Target, a DUF2783 domain-containing protein from Hyphomicrobiales: MQTTIRNPVSPDQLTLLQQVFDETCAQHQIDKASPDGEALAIILVHSLQKGLGDREKLEALAQILAENR

Starting antibody Fv: VH: EVQLVQSGAEVKKPGSSVKVSCKASGYTFIKSYMHWVRQAPGQGLEWIGEIFVAFGTTKYNQKFKDRATLTVDKSTSTAYMELSSLRSEDTAVYYCAREDLRNDDFPQDVWGQGTLVTVSS VL: DIQMTQSPSSVSASVGDRVTITCKASQSVSSYLAWYQQKPGKSPKLLIYKTGNLASGVPSRFSDSGSGTDFTLTISSLQPEDFATYFCQQYLAIPATFGGGTKVEIK

Here is the predicted structure of the unmutated complex.
């Protein structure tokens, strides 16, 4: 059975996303209110909806996005 | 301006393979999925699969799983679709189409111009 | 796979007419339904996504409605540039699937 293209985001996943977002912004000196910070948050949410929901994958994605901002 | 520019038309014999390229410009390539969709002459649209550019990870329509391969080259902002063991029924226009991660509701918002692949003996 | 049944397969219409196209999914797709316009020799163009959301640059004469399994695209006053083939697409489940298309022709 193939996975769905879109999934609802759970409260636990939002907590995880917030932690990854906060850590990445701190590590890369990204102002969360800046366009770069807003874009990072939007893309991480979209990625959760697409099923990219484990911490290691979210962290790896966040690093790539921060390095290619 | 966001653009997807595909490689030119191909004429192939049954049993061979084709590799279609899709060069992206005007946006950040790694912040997207690339989809591939085909359309046989006078027919509807058929989804082949998607690739997450950032990780190179793929999902396929089960119909094509054993014959289709999606790849990306991040350094050239280019996506590729390879289809093997070609048959006459694979004659179609093949499209690449972007899913922009910056809008969480979009399906395929920008499409390439299409690549005609003709499979004939 | 979720099957998308689109009707009618074609419609003959005049400039200024109201045109309605329907799309029925074999199971609920929630609101993850999109509409595309395709002119001969051209790639599809996204018109509407996630039921109710007009893509950038698409005229307000295009609208859609529906939920779950039954969806409708409406062109309120057909213009000369609207003669084309229209497709619905569900993008909730893999594989994404498209309706068979509706050709809107000049009468």
């Amino acid at each position: 059975m193939q996975t769905t293209i879109r999934n609802p985001v759970s409260p636990d996943q939002l907590t995880l996303l917030q932690q990854v977002f906060d850590e990445t912004c701190a590590q890369h000196q990204i102002d969360k209110a800046s366009p770069d910070g807003e874009a990072l948050a939007i893309i991480l949410v979209h990625s959760l909806q697409k099923g990219l929901g484990d911490r290691e994958k979210l962290e790896a994605l966040a690093q790539i996005l921060a390095e290619n901002r | 301006e966001v653009q997807l520019v595909q490689s030119g038309a191909e004429v192939k014999k049954p049993g061979s393979s084709v590799k279609v390229s899709c060069k992206a410009s005007g946006y950040t390539f790694i912040k997207s999925y690339m989809h591939w969709v085909r359309q046989a002459p006078g027919q509807g649209l058929e989804w082949i699969g998607e690739i997450f550019v950032a990780f190179g990870t793929t999902k396929y329509n089960q119909k094509f799983k054993d014959r289709a391969t999606l790849t990306v080259d991040k350094s050239t902002s280019t996506a590729y679709m390879e289809l093997s063991s070609l048959r006459s029924e694979d004659t179609a226009v093949y499209y690449c189409a972007r899913e922009d991660l910056r809008n969480d509701d979009f399906p395929q918002d920008v499409w390439g111009q299409g690549t005609l692949v003709t499979v004939s003996s | 796979d979720i099957q998308m049944t689109q009707s009618p397969s074609s419609v003959s219409a005049s400039v200024g007419d109201r045109v309605t196209i329907t799309c029925k999914a074999s199971q609920s797709v929630s609101s993850y339904l999109a509409w595309y316009q395709q002119k001969p020799g051209k790639s599809p163009k996204l018109l509407i996504y996630k039921t109710g959301n007009l893509a950038s640059g698409v005229p307000s004469r295009f609208s859609d409605s529906g939920s779950g399994t039954d969806f409708t695209l409406t062109i309120s006053s057909l213009q000369p540039e609207d003669f084309a083939t229209y497709f619905c697409q569900q993008y909730l489940a893999i594989p994404a699937t498209f309706g068979g298309g509706t050709k809107v022709e000049i009468k």

The site spans a helical face, with nonpolar I43, L61, I64 and L65 alongside H46 and K50, and an N-terminal loop carrying I5 and R6. Antibody residues are marked heavy or light and all others are the target's, numbered sequentially along each chain. All structures and binding effects here are computed, and none has been measured.

## Round 1

Q: What does heavy Y33F do?

A: The modelled interface holds steady. Either ring rests against target K50, so the tyrosine hydroxyl appears dispensable. The starting design stays.

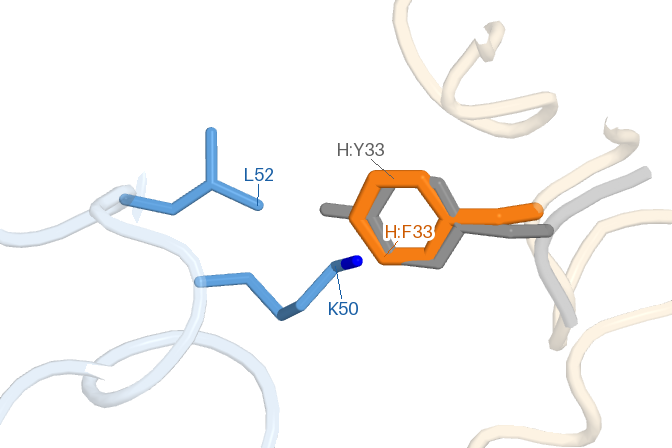
Heavy Y33F, with the old side chain gray, the new one orange and target K50 and L52 blue. Only one of the repeated predictions is pictured each time, with dashes for its possible hydrogen bonds; the text follows the consensus of the predictions, so the two can differ.

## Round 2

Q: How do heavy N103F and light Y32R fare together?

A: They are predicted to impair binding severely. Originally, the heavy N103 backbone hydrogen-bonds to H46 and light Y32 lies against R6. Arginine might repel R6, but the mutant cannot be placed reliably, leaving the cause uncertain.

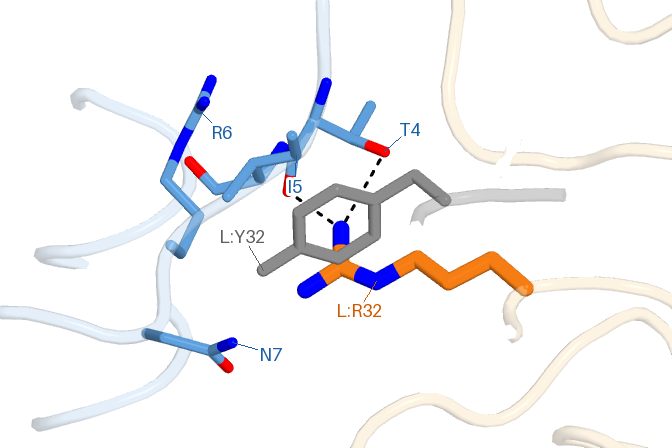
Light Y32R with target T4, I5, R6 and N7.

## Round 3

Q: What follows from heavy F52S, in CDR-H2?

A: The predicted effect is about neutral. Serine gives up the ring's contact with L61, while light I94 picks up T3 and T4, perhaps compensating. The mutation is not kept.

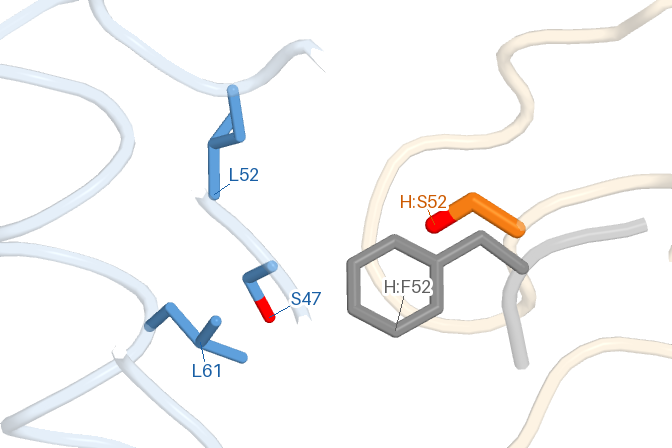
Heavy F52S with target S47, L52 and L61.

## Round 4

Q: What happens when heavy K31D reverses a charge in CDR-H1?

A: The modelled interaction gets stronger. Lysine lay against I43 and L65; aspartate keeps I43 and forms a salt bridge with R69, while heavy I30 takes over L65. An acid probably suits this arginine's surroundings better. The mutation is carried forward.

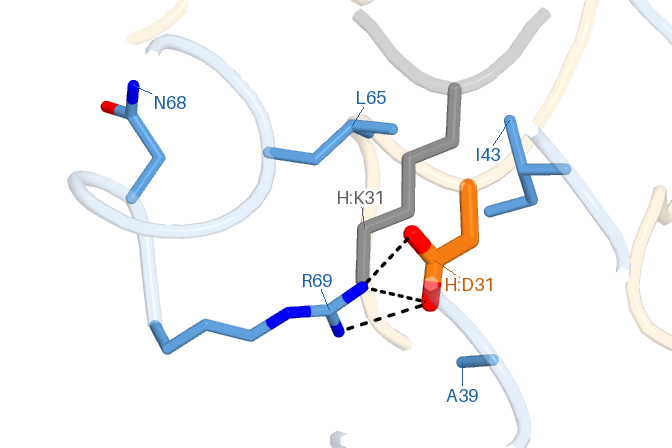
Heavy K31D with target I43, L65 and R69.

## Round 5

Q: What about heavy D31F with heavy D105Q?

A: The modelled interface deteriorates relative to the best design so far. Phenylalanine meets L65 but cannot pair with R69, and glutamine drops the salt bridge from heavy D105 to R6. Either lost charge pair could be responsible.

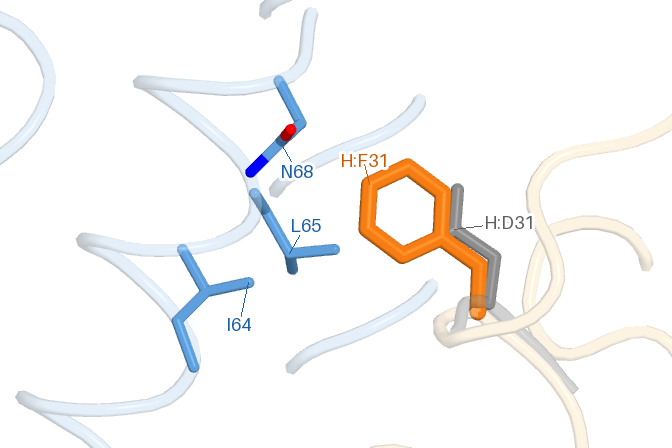
Heavy D31F with target I64, L65 and N68, the old binder laid onto the new pose.

## Round 6

Q: Does the hydroxyl added by light A93S matter?

A: Its predicted effect is negative. Alanine in CDR-L3 sits against Q2, whereas serine only grazes Q2 and T4. Heavy F52 and heavy L101 also lose I43, suggesting looser packing beyond the mutated loop.

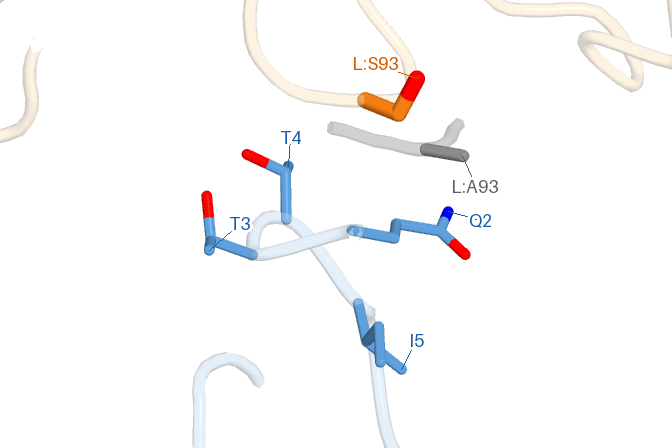
Light A93S with target Q2, T3, T4 and I5.

## Round 7

Q: What comes of combining heavy D105N and light L92Y?

A: The modelled interaction gets weaker. Neutral asparagine reduces the salt bridge with R6 to a hydrogen bond. Tyrosine merely brushes T4 and I5, losing leucine's backbone hydrogen bond to I5. Both may loosen the hold on the target's loop.

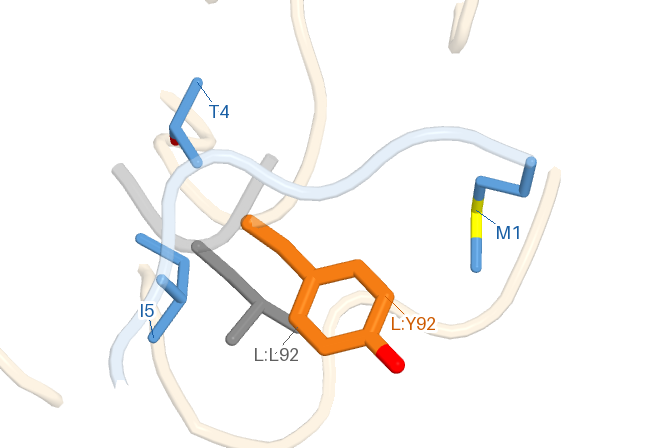
Light L92Y with target M1, T4 and I5.

## Round 8

Q: How does heavy T57E affect the design?

A: It is predicted to improve binding and joins heavy K31D in the best design so far. Threonine had no stable contact, and glutamate only skims target L52, which explains little. The benefit may be indirect: heavy K59 now meets I5, light I2 meets Q2, and light L92 meets R6.

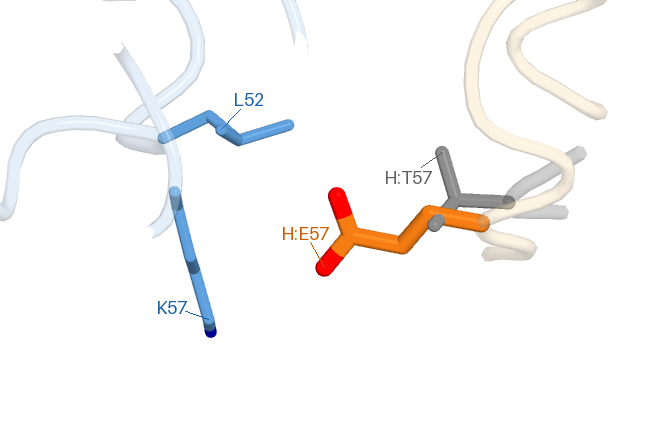
Heavy T57E with target L52 and K57.

## Round 9

Q: What if heavy L101Y and heavy P107Y put two tyrosines into CDR-H3?

A: The modelled interface deteriorates sharply. Heavy Y101 keeps I43 and the backbone hydrogen bond to H46 but loses leucine's packing against that histidine. Heavy Y107 loses proline's faint contact with R6. The salt bridge to R69 also breaks, so the added bulk may fit poorly.

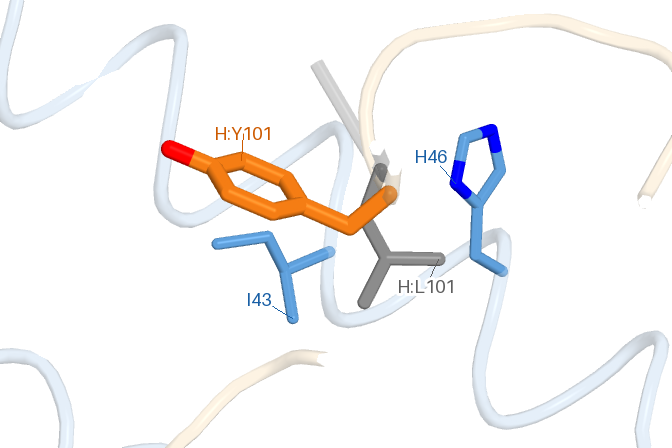
Heavy L101Y with target I43 and H46.

## Round 10

Q: Heavy A54G removes one methyl group. What results?

A: The predicted effect is strongly negative. Alanine lightly touches L61, I64 and L65, and glycine grazes only I64. The binder shifts, heavy F55 leaves I64, and heavy D31 parts from R69. Glycine's flexibility may unsettle CDR-H2.

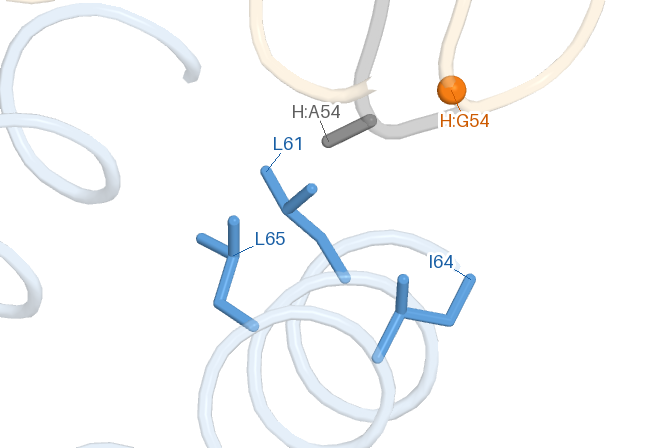
Heavy A54G with target L61, I64 and L65.

## Round 11

Q: Where do light Y32G and light Y91P lead?

A: To a weaker modelled interaction. Both tyrosines lay against R6; glycine makes no lasting contact and proline just brushes I5. The backbone hydrogen bond from heavy F106 to R6 goes too, suggesting that the rings help position this arginine.

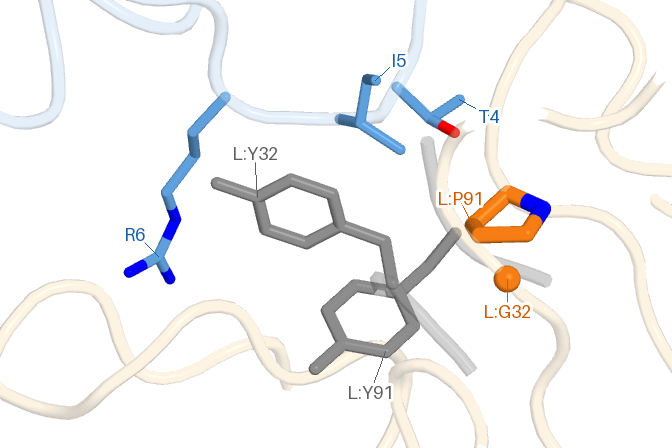
Light Y91P and light Y32G with target T4, I5 and R6.

## Round 12

Q: How does heavy A54I fare alongside heavy L101N?

A: The pair is predicted to impair binding. Local contacts do not explain why: isoleucine packs against L61 and I64, and asparagine retains I43 and H46. The cost may lie in CDR-H1, where heavy I30 loses L65 and N68 and heavy D31 loses R69.

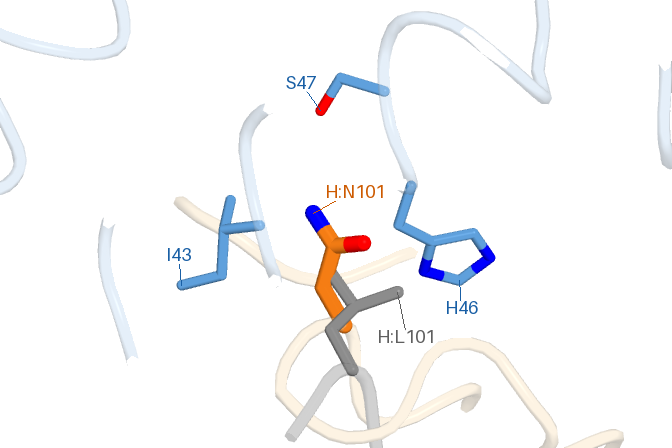
Heavy L101N with target I43, H46 and S47.

## Round 13

Q: What does heavy K59Q change?

A: The modelled interface deteriorates. Lysine lay against I5, which the shorter glutamine does not hold. R6 also loses its hydrogen bond with heavy F106 and its contact with light L92, so the target's loop seems less well anchored.

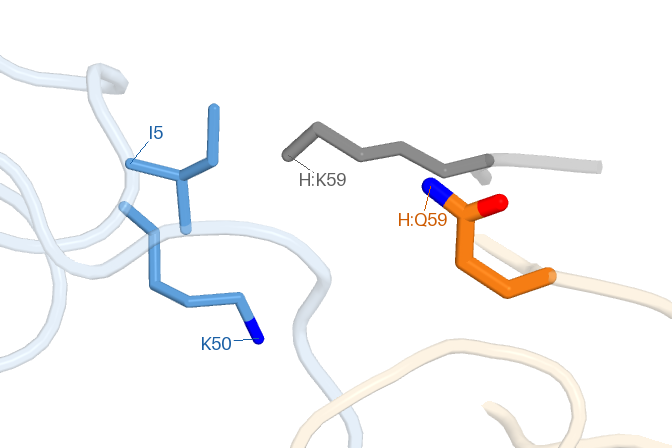
Heavy K59Q with target I5 and K50.

## Round 14

Q: What happens with heavy D31K and heavy E57G?

A: The modelled interaction gets much weaker. Lysine rests on I42 and I43 without the bridge to R69, and glycine loses a faint contact with target L52. The binder shifts, and target K50 parts from both heavy E50 and heavy Y33. Removing two acids probably suits this basic site poorly, though their shares cannot be separated.

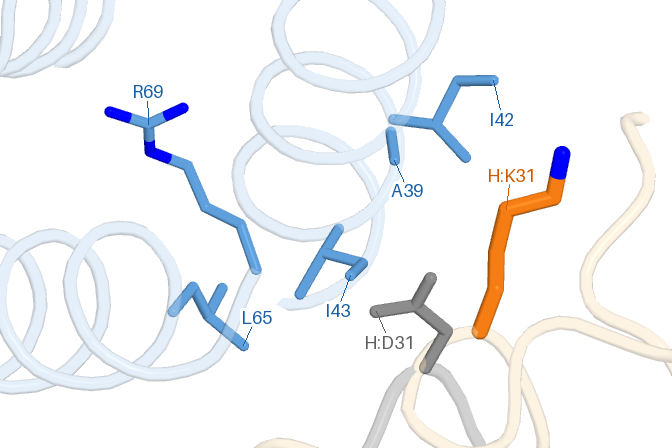
Heavy D31K with target I42, I43, L65 and R69.

## Round 15

Q: What do heavy F52T and heavy D104I do together?

A: The modelled interface improves, and both are kept. Threonine gives up target L52 and L61, a loss that round 3 suggests is tolerable. Where aspartate only skimmed H46, isoleucine settles against V45, H46 and Q49, and its backbone hydrogen-bonds to R6. Heavy E57 also gains a salt bridge with target K57. The new nonpolar packing plausibly helps, but neither mutation is tested alone.

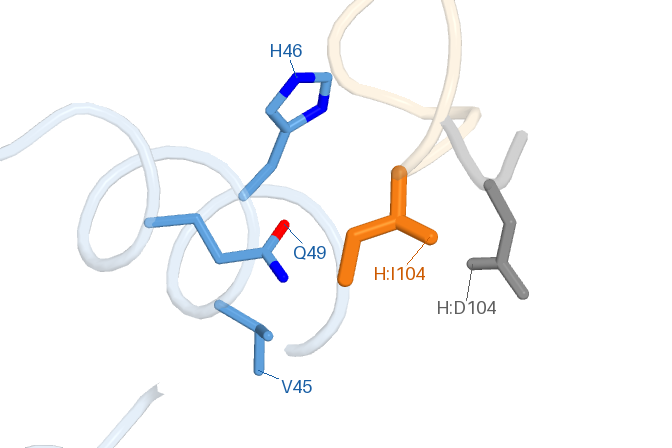
Heavy D104I with target V45, H46 and Q49.

## Round 16

Q: How about heavy A54F with heavy N103D?

A: Together they are predicted to impair binding greatly. Phenylalanine covers A60, L61 and I64, where alanine had only glancing contacts, and aspartate turns a faint touch on H46 into a backbone hydrogen bond. Losses elsewhere may outweigh this: heavy I30 leaves L65 and N68, and heavy I104 loses its bond to R6.

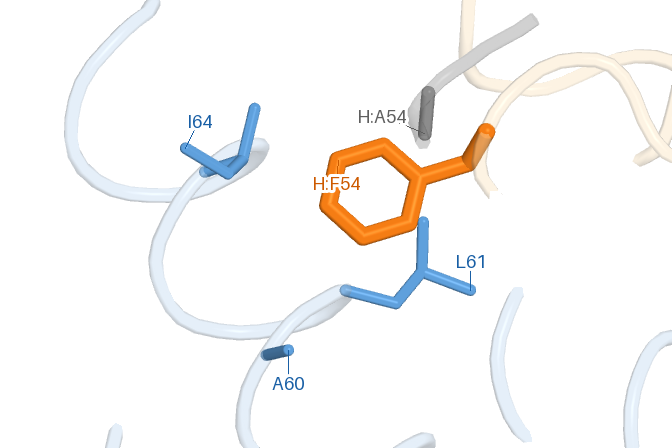
Heavy A54F with target A60, L61 and I64.

## Round 17

Q: And heavy A54F alone?

A: The predicted effect is negative, though less so than with heavy N103D. The ring again reaches A60, L61 and I64, while heavy I30 loses L65 and N68 and heavy D31 loses R69. As in round 12, bulk here seems to displace CDR-H1.

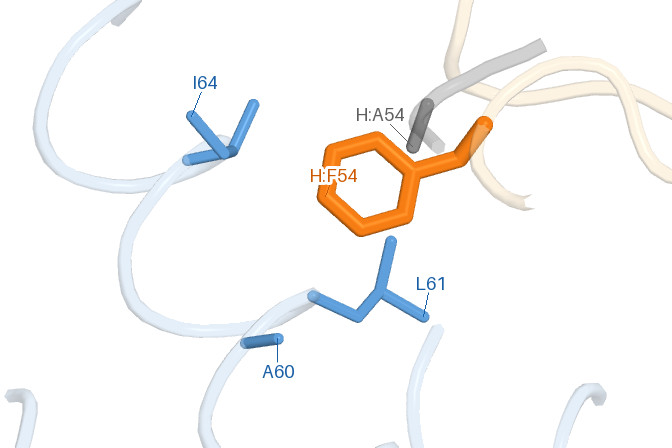
Heavy A54F with target A60, L61 and I64.

## Round 18

Q: What if heavy A54F is paired with light A93S?

A: The modelled interaction gets far weaker. The ring makes the same contacts, while serine trades alanine's packing on Q2 and T4 for glancing touches on T3, T4 and I5. Heavy I30 loses N68, heavy D31 loses R69, and heavy I104 loses R6. Each mutation is unfavorable alone, and their costs appear to accumulate.

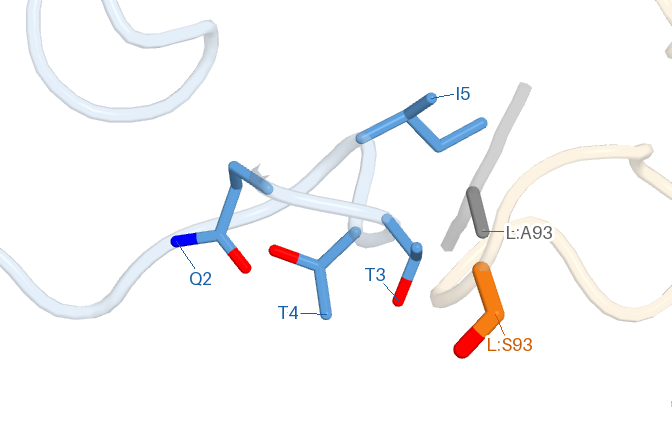
Light A93S with target Q2, T3, T4 and I5.

## What the target favors

The best design overall carries heavy K31D, heavy F52T, heavy T57E and heavy D104I: VH: EVQLVQSGAEVKKPGSSVKVSCKASGYTFIDSYMHWVRQAPGQGLEWIGEITVAFGETKYNQKFKDRATLTVDKSTSTAYMELSSLRSEDTAVYYCAREDLRNIDFPQDVWGQGTLVTVSS VL: DIQMTQSPSSVSASVGDRVTITCKASQSVSSYLAWYQQKPGKSPKLLIYKTGNLASGVPSRFSDSGSGTDFTLTISSLQPEDFATYFCQQYLAIPATFGGGTKVEIK

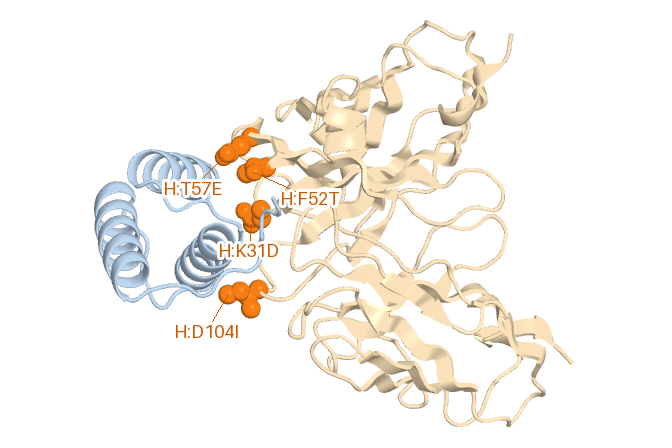
The final complex, with the target pale blue, the binder pale orange and side chains that differ from the start as orange spheres.

Its modelled interface is greatly improved over the start, and is predicted with moderate confidence.

The predictions favor acids facing the target's basic residues: heavy D31 at R69, heavy E57 at target K57, heavy E50 at target K50, and heavy E99 at R6 and K50. They also favor nonpolar side chains along the helices, with heavy I30 and heavy F55 around I64, and heavy L101 and heavy I104 around H46. Support for heavy positions 30, 50, 55 and 99 comes from contacts alone. On the target's loop, they favor aromatic light Y32 and light Y91 against R6, with light L92 and light A93 holding the preceding stretch, and lysine retained at heavy 59.

Heavy 52 tolerates a small polar residue, whereas heavy 54 does best as alanine among the residues tried. The predictions argue against removing acids that pair with arginines, loosening the target's loop, and adding bulk that wins local contacts while costing those of neighboring loops.